The target was the broad specificity phosphatase PhoE from Flavobacterium.

Target sequence: MMKKFCLIAILTIMQQLSAQNKETTVFLIRHAEKADNSSNPELSQAGIERALNWAKYFEKTPIDVFYTTMYRRTQQTCSAIATTKQKDIIFYKPEAMDLKKIISENEGKTIVIVGHSNTIPNYINKLLGEQKYSDIPESDFENLYVIKANNTKITSELIFPLN

Starting binder, a nanobody (VHH) numbered sequentially along its chain: QVQLVESGGGLVQAGGSLRLSCAASGASIDGFTITWFRQAPGKEREFVAAVGGMINLTTYLPSVKGRFTISRDNAKNTVYLQMSSLKPEDTAVYYCGGRQLFREPGGERLRYWGQGTQVTVSS

Predicted complex (target, then binder):
């Protein structure tokens, strides 16, 4: 009788500890193709098509929250994915962005962040404490950065799922 | 103060057409998902159509798809619901609602409702 109660208590504690060490997933992408080189352009037609392809890629992925900068191109890219999800889209300022804080505020959740070619890699490098990624070339709109984090480790992967 | 005002309802024969308008003031509509709902007497409010996502993503109730078209005119800050091939079962009060797409950290997503416009389809 006492051995069974001790075993049940140990299993319950292990289940609680496992639940508290939840994995947070962050997807980071650059905005899709822009229509022109003005200061705040909209997406081009090709950019709209790419944004819809991102929406299709994420269609069956549960996403809890979205983050985007206040530029039209990032908002349009993010909203294409987020509109069918019925989830919050939160603005961030590029210069004040803190990826570690976003992760800690969203433990166990799945996050999508839309940003810029010269910011997304730097946010990840700062999180990892190493220079893993360079700036995204201006012609590249296909990069998907995948961060998985828990209390003990953070991993980063770059994939190209729309190719 | 954001306000949504519906107009364009009325009496029409079955098979006819009406165009509803949802005019917004106090904020730009491209920052919102704008949704049409309808409510017939004794029934619950029913989703009809939505437009949003800044790239004009549209969604329709299956029973109105192909007959109703939702559109957005940012210059007039207005959303339209073009209704054609109207049926008596389309008779209802039509409401527009707005839900904010984006928020600041720690902020709230705001929702707004219009007062409604009556659509009556006679057989």
């Amino acid at each position: 009788m006492m051995k069974k109660f001790c075993l049940i208590a140990i299993l319950t504690i292990m289940q609680q500890l496992s639940a508290q060490n939840k994995e947070t997933t962050v997807f980071l992408i650059r905005h899709a193709e822009k229509a022109d080189n003005s200061s705040n352009p909209e997406l081009s037609q090709a950019g709209i098509e790419r944004a819809l392809n991102w929406a299709k890629y994420f269609e069956k992925t549960p996403i809890d929250v979205f983050y985007t900068t206040m530029y039209r191109r990032t908002q349009q890219t993010c909203s294409a994915i987020a509109t069918t999800k019925q989830k919050d889209i939160i603005f961030y300022k590029p210069e004040a962005m803190d990826l570690k804080k976003i992760i800690s505020e969203n433990e166990g959740k799945t996050i999508v962040i839309v940003g810029h070619s010269n910011t997304i890699p730097n946010y990840i490098n700062k999180l990892l404490g190493e220079q893993k990624y360079s700036d995204i070339p201006e012609s590249d709109f296909e990069n998907l950065y995948v961060i998985k984090a828990n209390n003990t480790k953070i991993t980063s992967e770059l994939i190209f799922p729309l190719n | 103060q954001v306000q949504l005002v519906e107009s364009g309802g009325g009496l029409v024969q079955a098979g006819g057409s009406l165009r509803l308008s949802c005019a917004a003031s106090g904020a730009s509509i491209d920052g919102f998902t704008i949704t049409w709902f309808r409510q017939a007497p004794g029934k619950e409010r029913e989703f009809v159509a939505a437009v949003g996502g800044m790239i004009n993503l549209t969604t329709y109730l299956p029973s109105v798809k192909g007959r109703f078209t939702i559109s957005r005119d940012n210059a007039k800050n207005t959303v339209y619901l073009q209704m054609s091939s109207l049926k008596p079962e389309d008779t209802a009060v039509y409401y527009c609602g707005g839900r904010q797409l984006f928020r600041e950290p720690g902020g709230e997503r705001l929702r707004y409702w219009g007062q409604g416009t009556q659509v009556t389809v006679s057989s």

Every structure and every effect on binding described here was computed, reflecting a prediction model's assessment of the interface rather than a measurement.

## Design 1: M54F

M54, in the binder's CDR2, rested against Q75 and Q76 on a target helix and was replaced with phenylalanine. The modelled interaction became far weaker than in the starting design, the initial baseline. The model could no longer place the binder with confidence, leaving no new contacts to interpret. Methionine can bend to follow a surface, and a rigid ring may have been unable to do so.

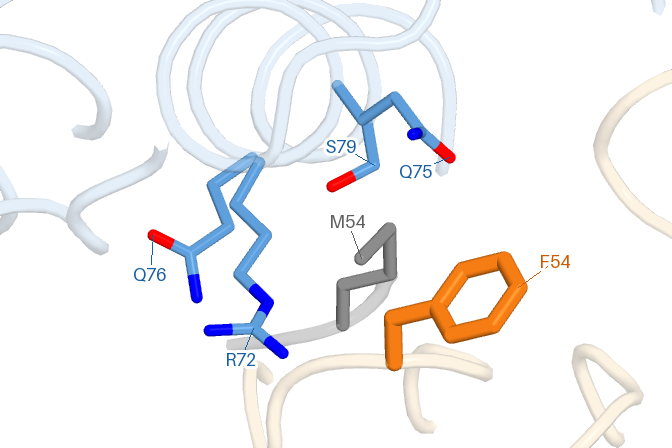
M54F beside target R72, Q75, Q76 and S79, with the old side chain in gray, the new one in orange and target residues in blue. Only one of the repeated predictions is pictured each time, with dashes for its possible hydrogen bonds; the text follows the consensus of the predictions, so the two can differ.

## Design 2: L101G

L101G removed the side chain from a CDR3 residue that only grazed target T83 and I89. The substitution was expected to hurt binding and was dropped. G101 formed a backbone hydrogen bond with target I89, while binder L57 and T59 reached target L52 and T84, respectively. These gains did not explain the decline, though glycine may have made the loop too flexible or left space unfilled.

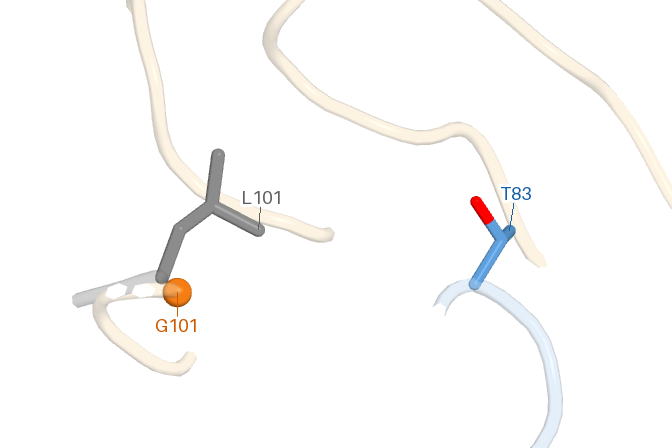
L101G shown with target T83.

## Design 3: L57R

In CDR2, L57 lay against the target's helical A80 and T83 and was changed to arginine. Predicted binding stayed about the same, so the baseline kept leucine. R57 still touched T83 and made a hydrogen bond to the backbone of A80. Its hydrocarbon stem probably stood in for leucine, with the new bond perhaps just offsetting the cost of partly removing a charge from water.

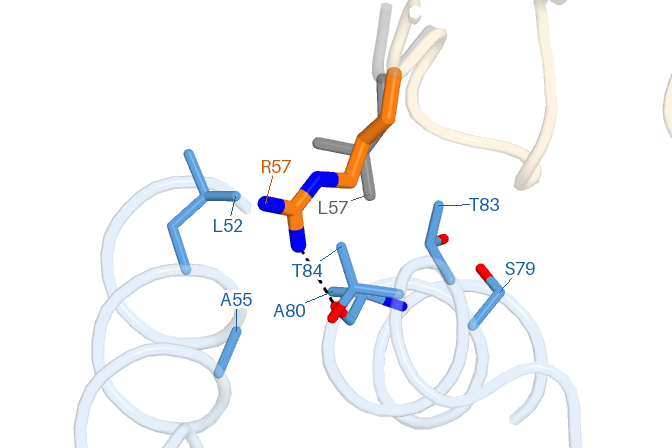
L57R among target L52, A80, T83 and T84.

## Design 4: I55L

I55, a CDR2 residue touching target Q76 and A80, was exchanged for its isomer leucine. By the model, this design was less likely to bind, and the baseline stood. L55 met target I48 in place of its former partners. Elsewhere, binder L57 reached target L52 and binder R99 formed a salt bridge with target D88. Isoleucine branches closer to the backbone, which may have seated it better against the helix carrying A80.

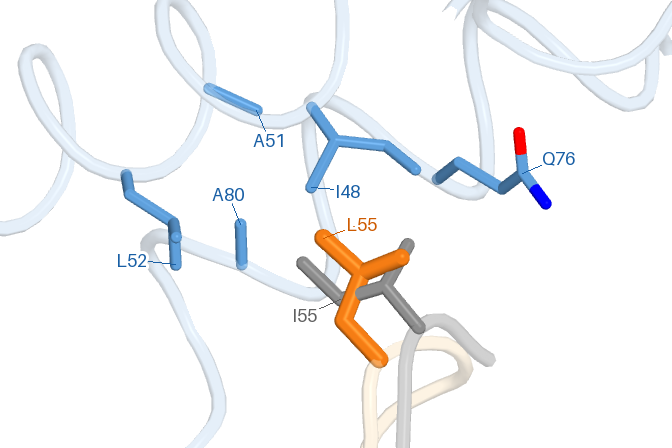
I55L with target I48, A51, L52, Q76 and A80.

## Design 5: F102Q

F102 in CDR3 nestled among target T68, Q75, I89 and F91. Replacing it with glutamine weakened the modelled interaction greatly, so phenylalanine stayed. No reliable bound arrangement emerged. A flexible, polar amide was probably a poor replacement for a broad ring next to the target's nonpolar I89 and F91.

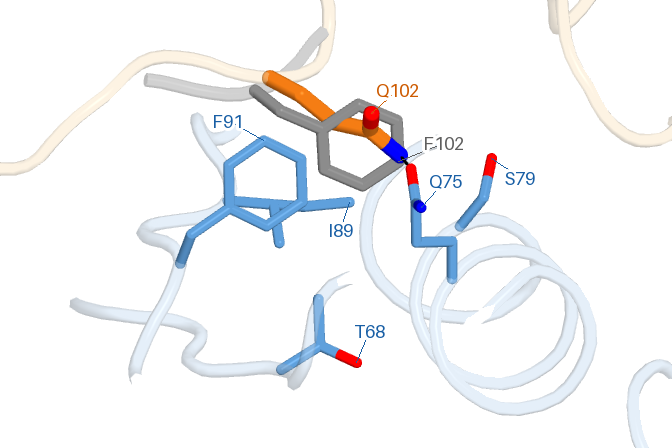
F102Q surrounded by target T68, Q75, S79, I89 and F91.

## Design 6: G53S

G53 in CDR2, which made only glancing contact with target T83, became serine. This was expected to help binding, and the design became the new baseline.

S53 itself had no consistent contact with the target. However, binder T35 gained a hydrogen bond to target Q86, and binder L101 settled against target I89, forming a hydrogen bond between their backbones. The benefit therefore seemed indirect. Serine allows fewer backbone conformations than glycine and may have steadied CDR2 in a way that improved the fit nearby.

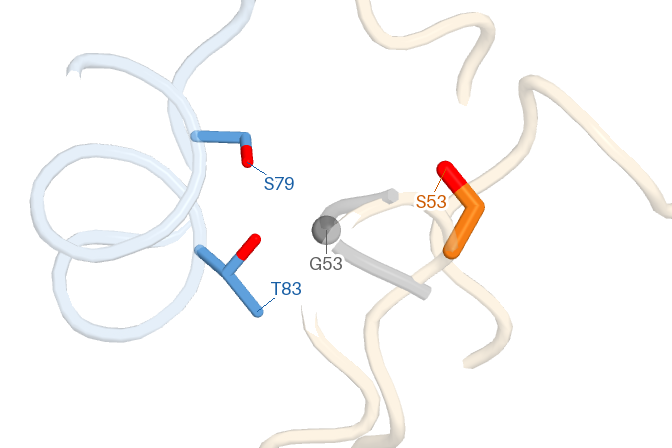
G53S near target S79 and T83.

## Design 7: L57I

In the baseline carrying G53S, the binder's L57 touched target L52 and T84. Changing it to isoleucine made the modelled interaction stronger, and the baseline now carried both G53S and L57I.

I57 kept those partners and added target A80 and T83, although the hydrogen bond from binder T35 to target Q86 disappeared. Isoleucine's shape probably covered this helical patch more fully. Leucine, alanine and the methyl groups of threonine all offer nonpolar surface that suits a compact hydrophobic side chain.

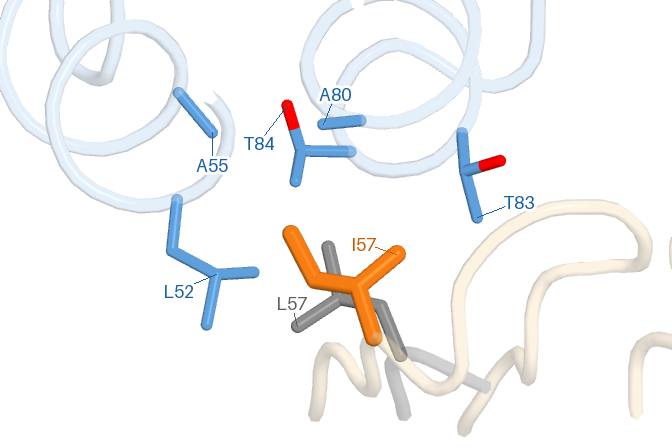
L57I alongside target L52, A55, A80, T83 and T84.

## Design 8: R109L

R109 in CDR3 formed a salt bridge with target D88 and was replaced with leucine. The model judged this design less likely to bind than the baseline, so arginine was retained. L109 still touched D88, but binder R99 no longer lay against that residue. The likely cost was the lost charge pairing, since leucine can cover a carboxylate but cannot balance its charge.

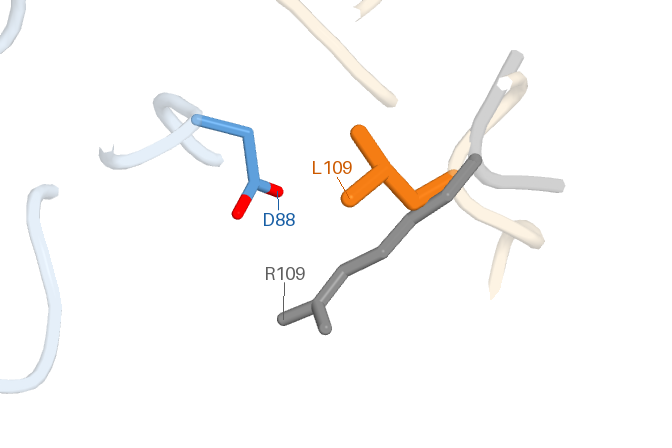
R109L next to target D88.

## Design 9: L101N

The binder's L101, now resting on target I89 and hydrogen bonded to it through the backbone, was changed to asparagine. The modelled interaction weakened sharply, and the substitution was set aside. N101 preserved both interactions with I89, but binder F47, M54 and I57 lost contact with target Q86, S79 and T84, respectively. A polar amide may have suited the surface of I89 poorly and shifted how the whole binder sat.

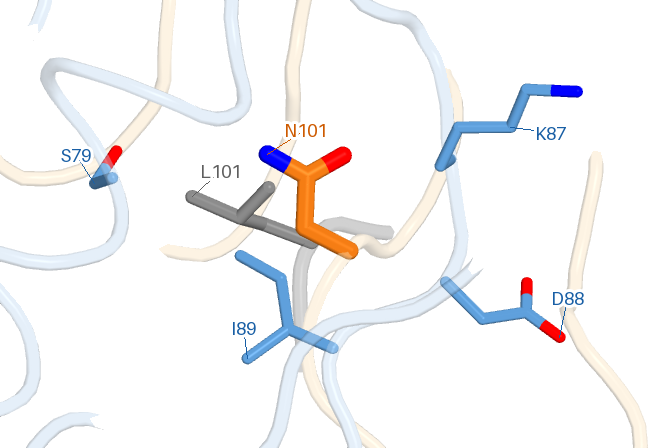
L101N with target S79, K87, D88 and I89.

## Design 10: L101F

Phenylalanine was placed at the same position, where leucine had both packing and a backbone bond with target I89. This was expected to hurt binding badly, leaving the baseline unchanged. F101 touched target S79 and I89, but the backbone bond was gone. Binder I57 also lost target T84. At target D88, binder R99 traded close packing for a salt bridge and binder R109 added packing. The larger ring may have pushed the two backbones apart despite being hydrophobic.

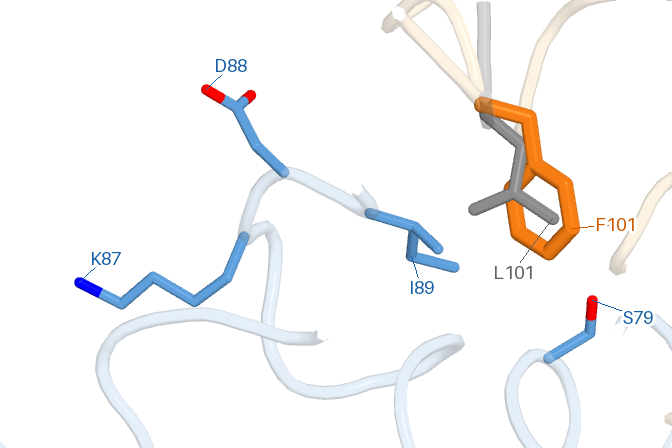
L101F beside target S79, K87, D88 and I89.

## Design 11: F102V

F102V put a small, branched side chain in place of the binder ring that contacted target T68, Q75, I89 and F91. By the model, binding became far less likely, and valine was not kept. V102 retained Q75, I89 and F91 but fell short of T68, while binder M54 lost target S79. Valine was probably too small to fill the site, suggesting that nonpolar character alone was insufficient.

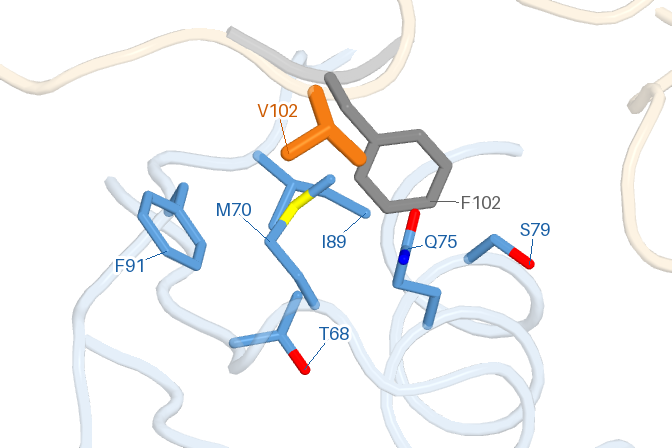
F102V among target T68, M70, Q75, I89 and F91.

## Design 12: L101H

Histidine replaced the binder's L101, the packing and backbone partner of target I89. The result was a much weaker modelled interaction, so leucine remained. H101 touched target S79 and I89 and hydrogen bonded to S79, but lost the backbone bond to I89. The changes at binder I57, R99 and R109 matched those seen with L101F. Both rings thus appeared to disturb the backbone pairing, and a new side-chain hydrogen bond did not make up for it.

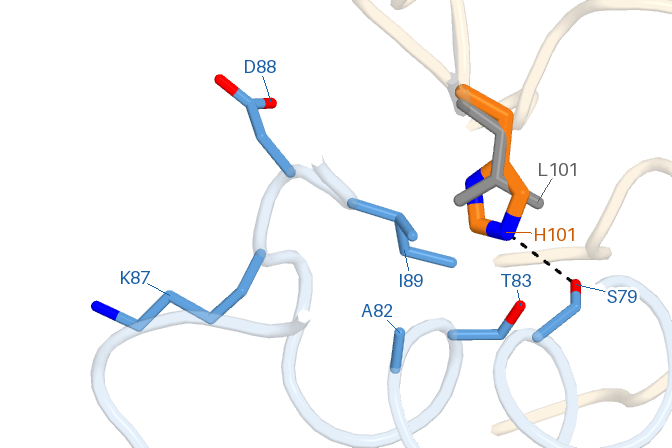
L101H shown with target S79, T83, D88 and I89.

## Design 13: L101I

L101I altered only the branching of the binder residue that lay against target I89 and bonded to its backbone. Predicted binding fell far below the baseline, which stayed in place. I101 kept both interactions, but binder F47, M54 and R99 lost their packing against target Q86, S79 and D88, respectively. A backbone hydrogen bond from binder S53 to target S79 and a salt bridge from R99 to D88 did not compensate. With smaller, polar, aromatic and isomeric replacements all faring worse, leucine's particular shape probably mattered for seating the binder.

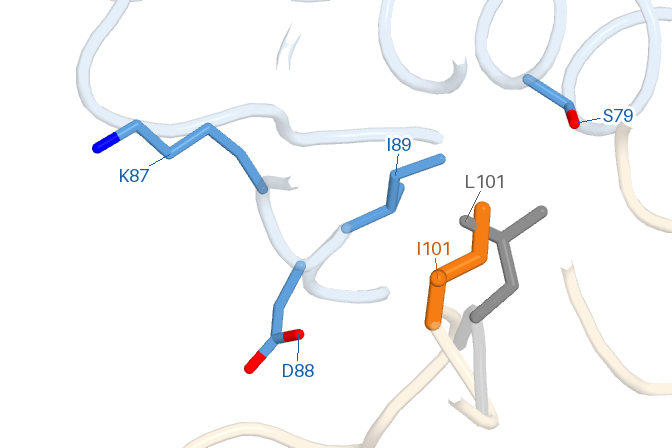
L101I near target S79, K87, D88 and I89.

## Design 14: F102Y

F102Y added a hydroxyl to the binder ring lodged among target T68, Q75, I89 and F91. The substitution was expected to hurt binding severely and was discarded. The model found no dependable placement for the binder, so any explanation was tentative. The hydroxyl may have lacked room or a hydrogen-bonding partner. Together with the glutamine and valine results, this suggested a largely nonpolar site closely matched to phenylalanine.

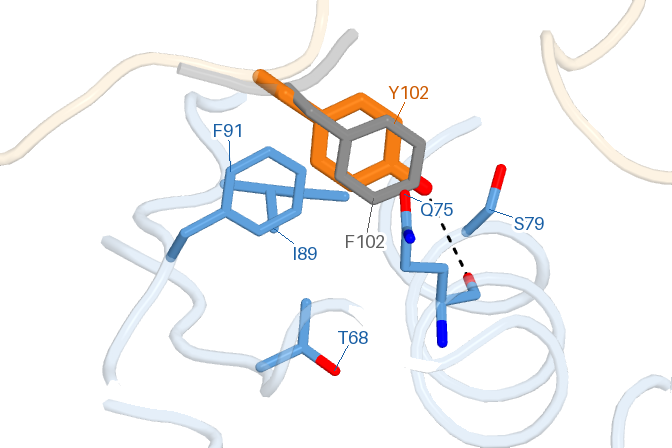
F102Y with target T68, Q75, S79, I89 and F91.

## Design 15: R103K

R103 in CDR3 lay along target D88 and I90, formed a salt bridge with D88, and paired its backbone with those of target I89 and F91. With lysine in its place, the modelled interaction became far weaker, and arginine was kept.

K103 reproduced all of these contacts, so they did not explain the result. Elsewhere, binder F47 lost its packing against target Q86, as did binder R99 against target D88. Arginine's broad, flat guanidinium group may have supported a geometry that lysine's compact amine could not.

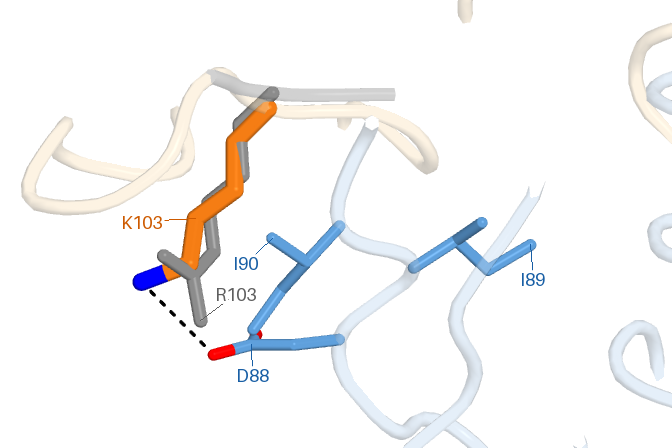
R103K alongside target D88, I89 and I90.

## The final design

The best design overall carried G53S and L57I. Its modelled interaction was far stronger than that of the starting nanobody, and its interface was predicted with confidence.

Final sequence: QVQLVESGGGLVQAGGSLRLSCAASGASIDGFTITWFRQAPGKEREFVAAVGSMINITTYLPSVKGRFTISRDNAKNTVYLQMSSLKPEDTAVYYCGGRQLFREPGGERLRYWGQGTQVTVSS

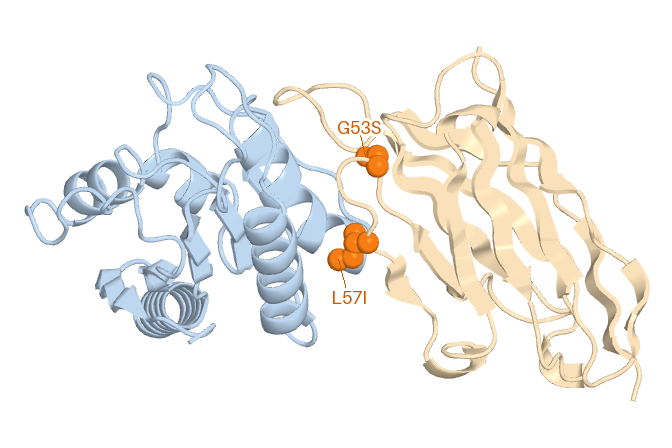
The final complex, with the target in pale blue, the binder in pale orange and the side chains changed by G53S and L57I as orange spheres.

## What this target wanted from a binder

The predictions favored a CDR3 running along the target's Q86 to F91 loop, held by backbone hydrogen bonds from binder positions 101 and 103. They preferred leucine at 101 against target I89, phenylalanine at 102 among target T68, Q75, I89 and F91, and arginines at 103 and 109 to pair with target D88. Binder R99, P105 and the framework residue F47 also contacted this loop, though none was varied.

Against the target's helices, the predictions favored mostly nonpolar CDR2 side chains: flexible methionine at 54, isoleucine at 55 beside target A80, and isoleucine at 57 across target L52, A80, T83 and T84. Position 57 also tolerated arginine in the starting design, without benefit. Serine was preferred to glycine at 53, apparently for indirect support.

The substitutions to avoid, by the model, were phenylalanine at binder position 54, leucine at 55 or 109, and every replacement tried at 101 to 103. Even conservative substitutions in that stretch were predicted to be very costly, suggesting that this target called for a close match in shape as well as in charge and hydrophobicity.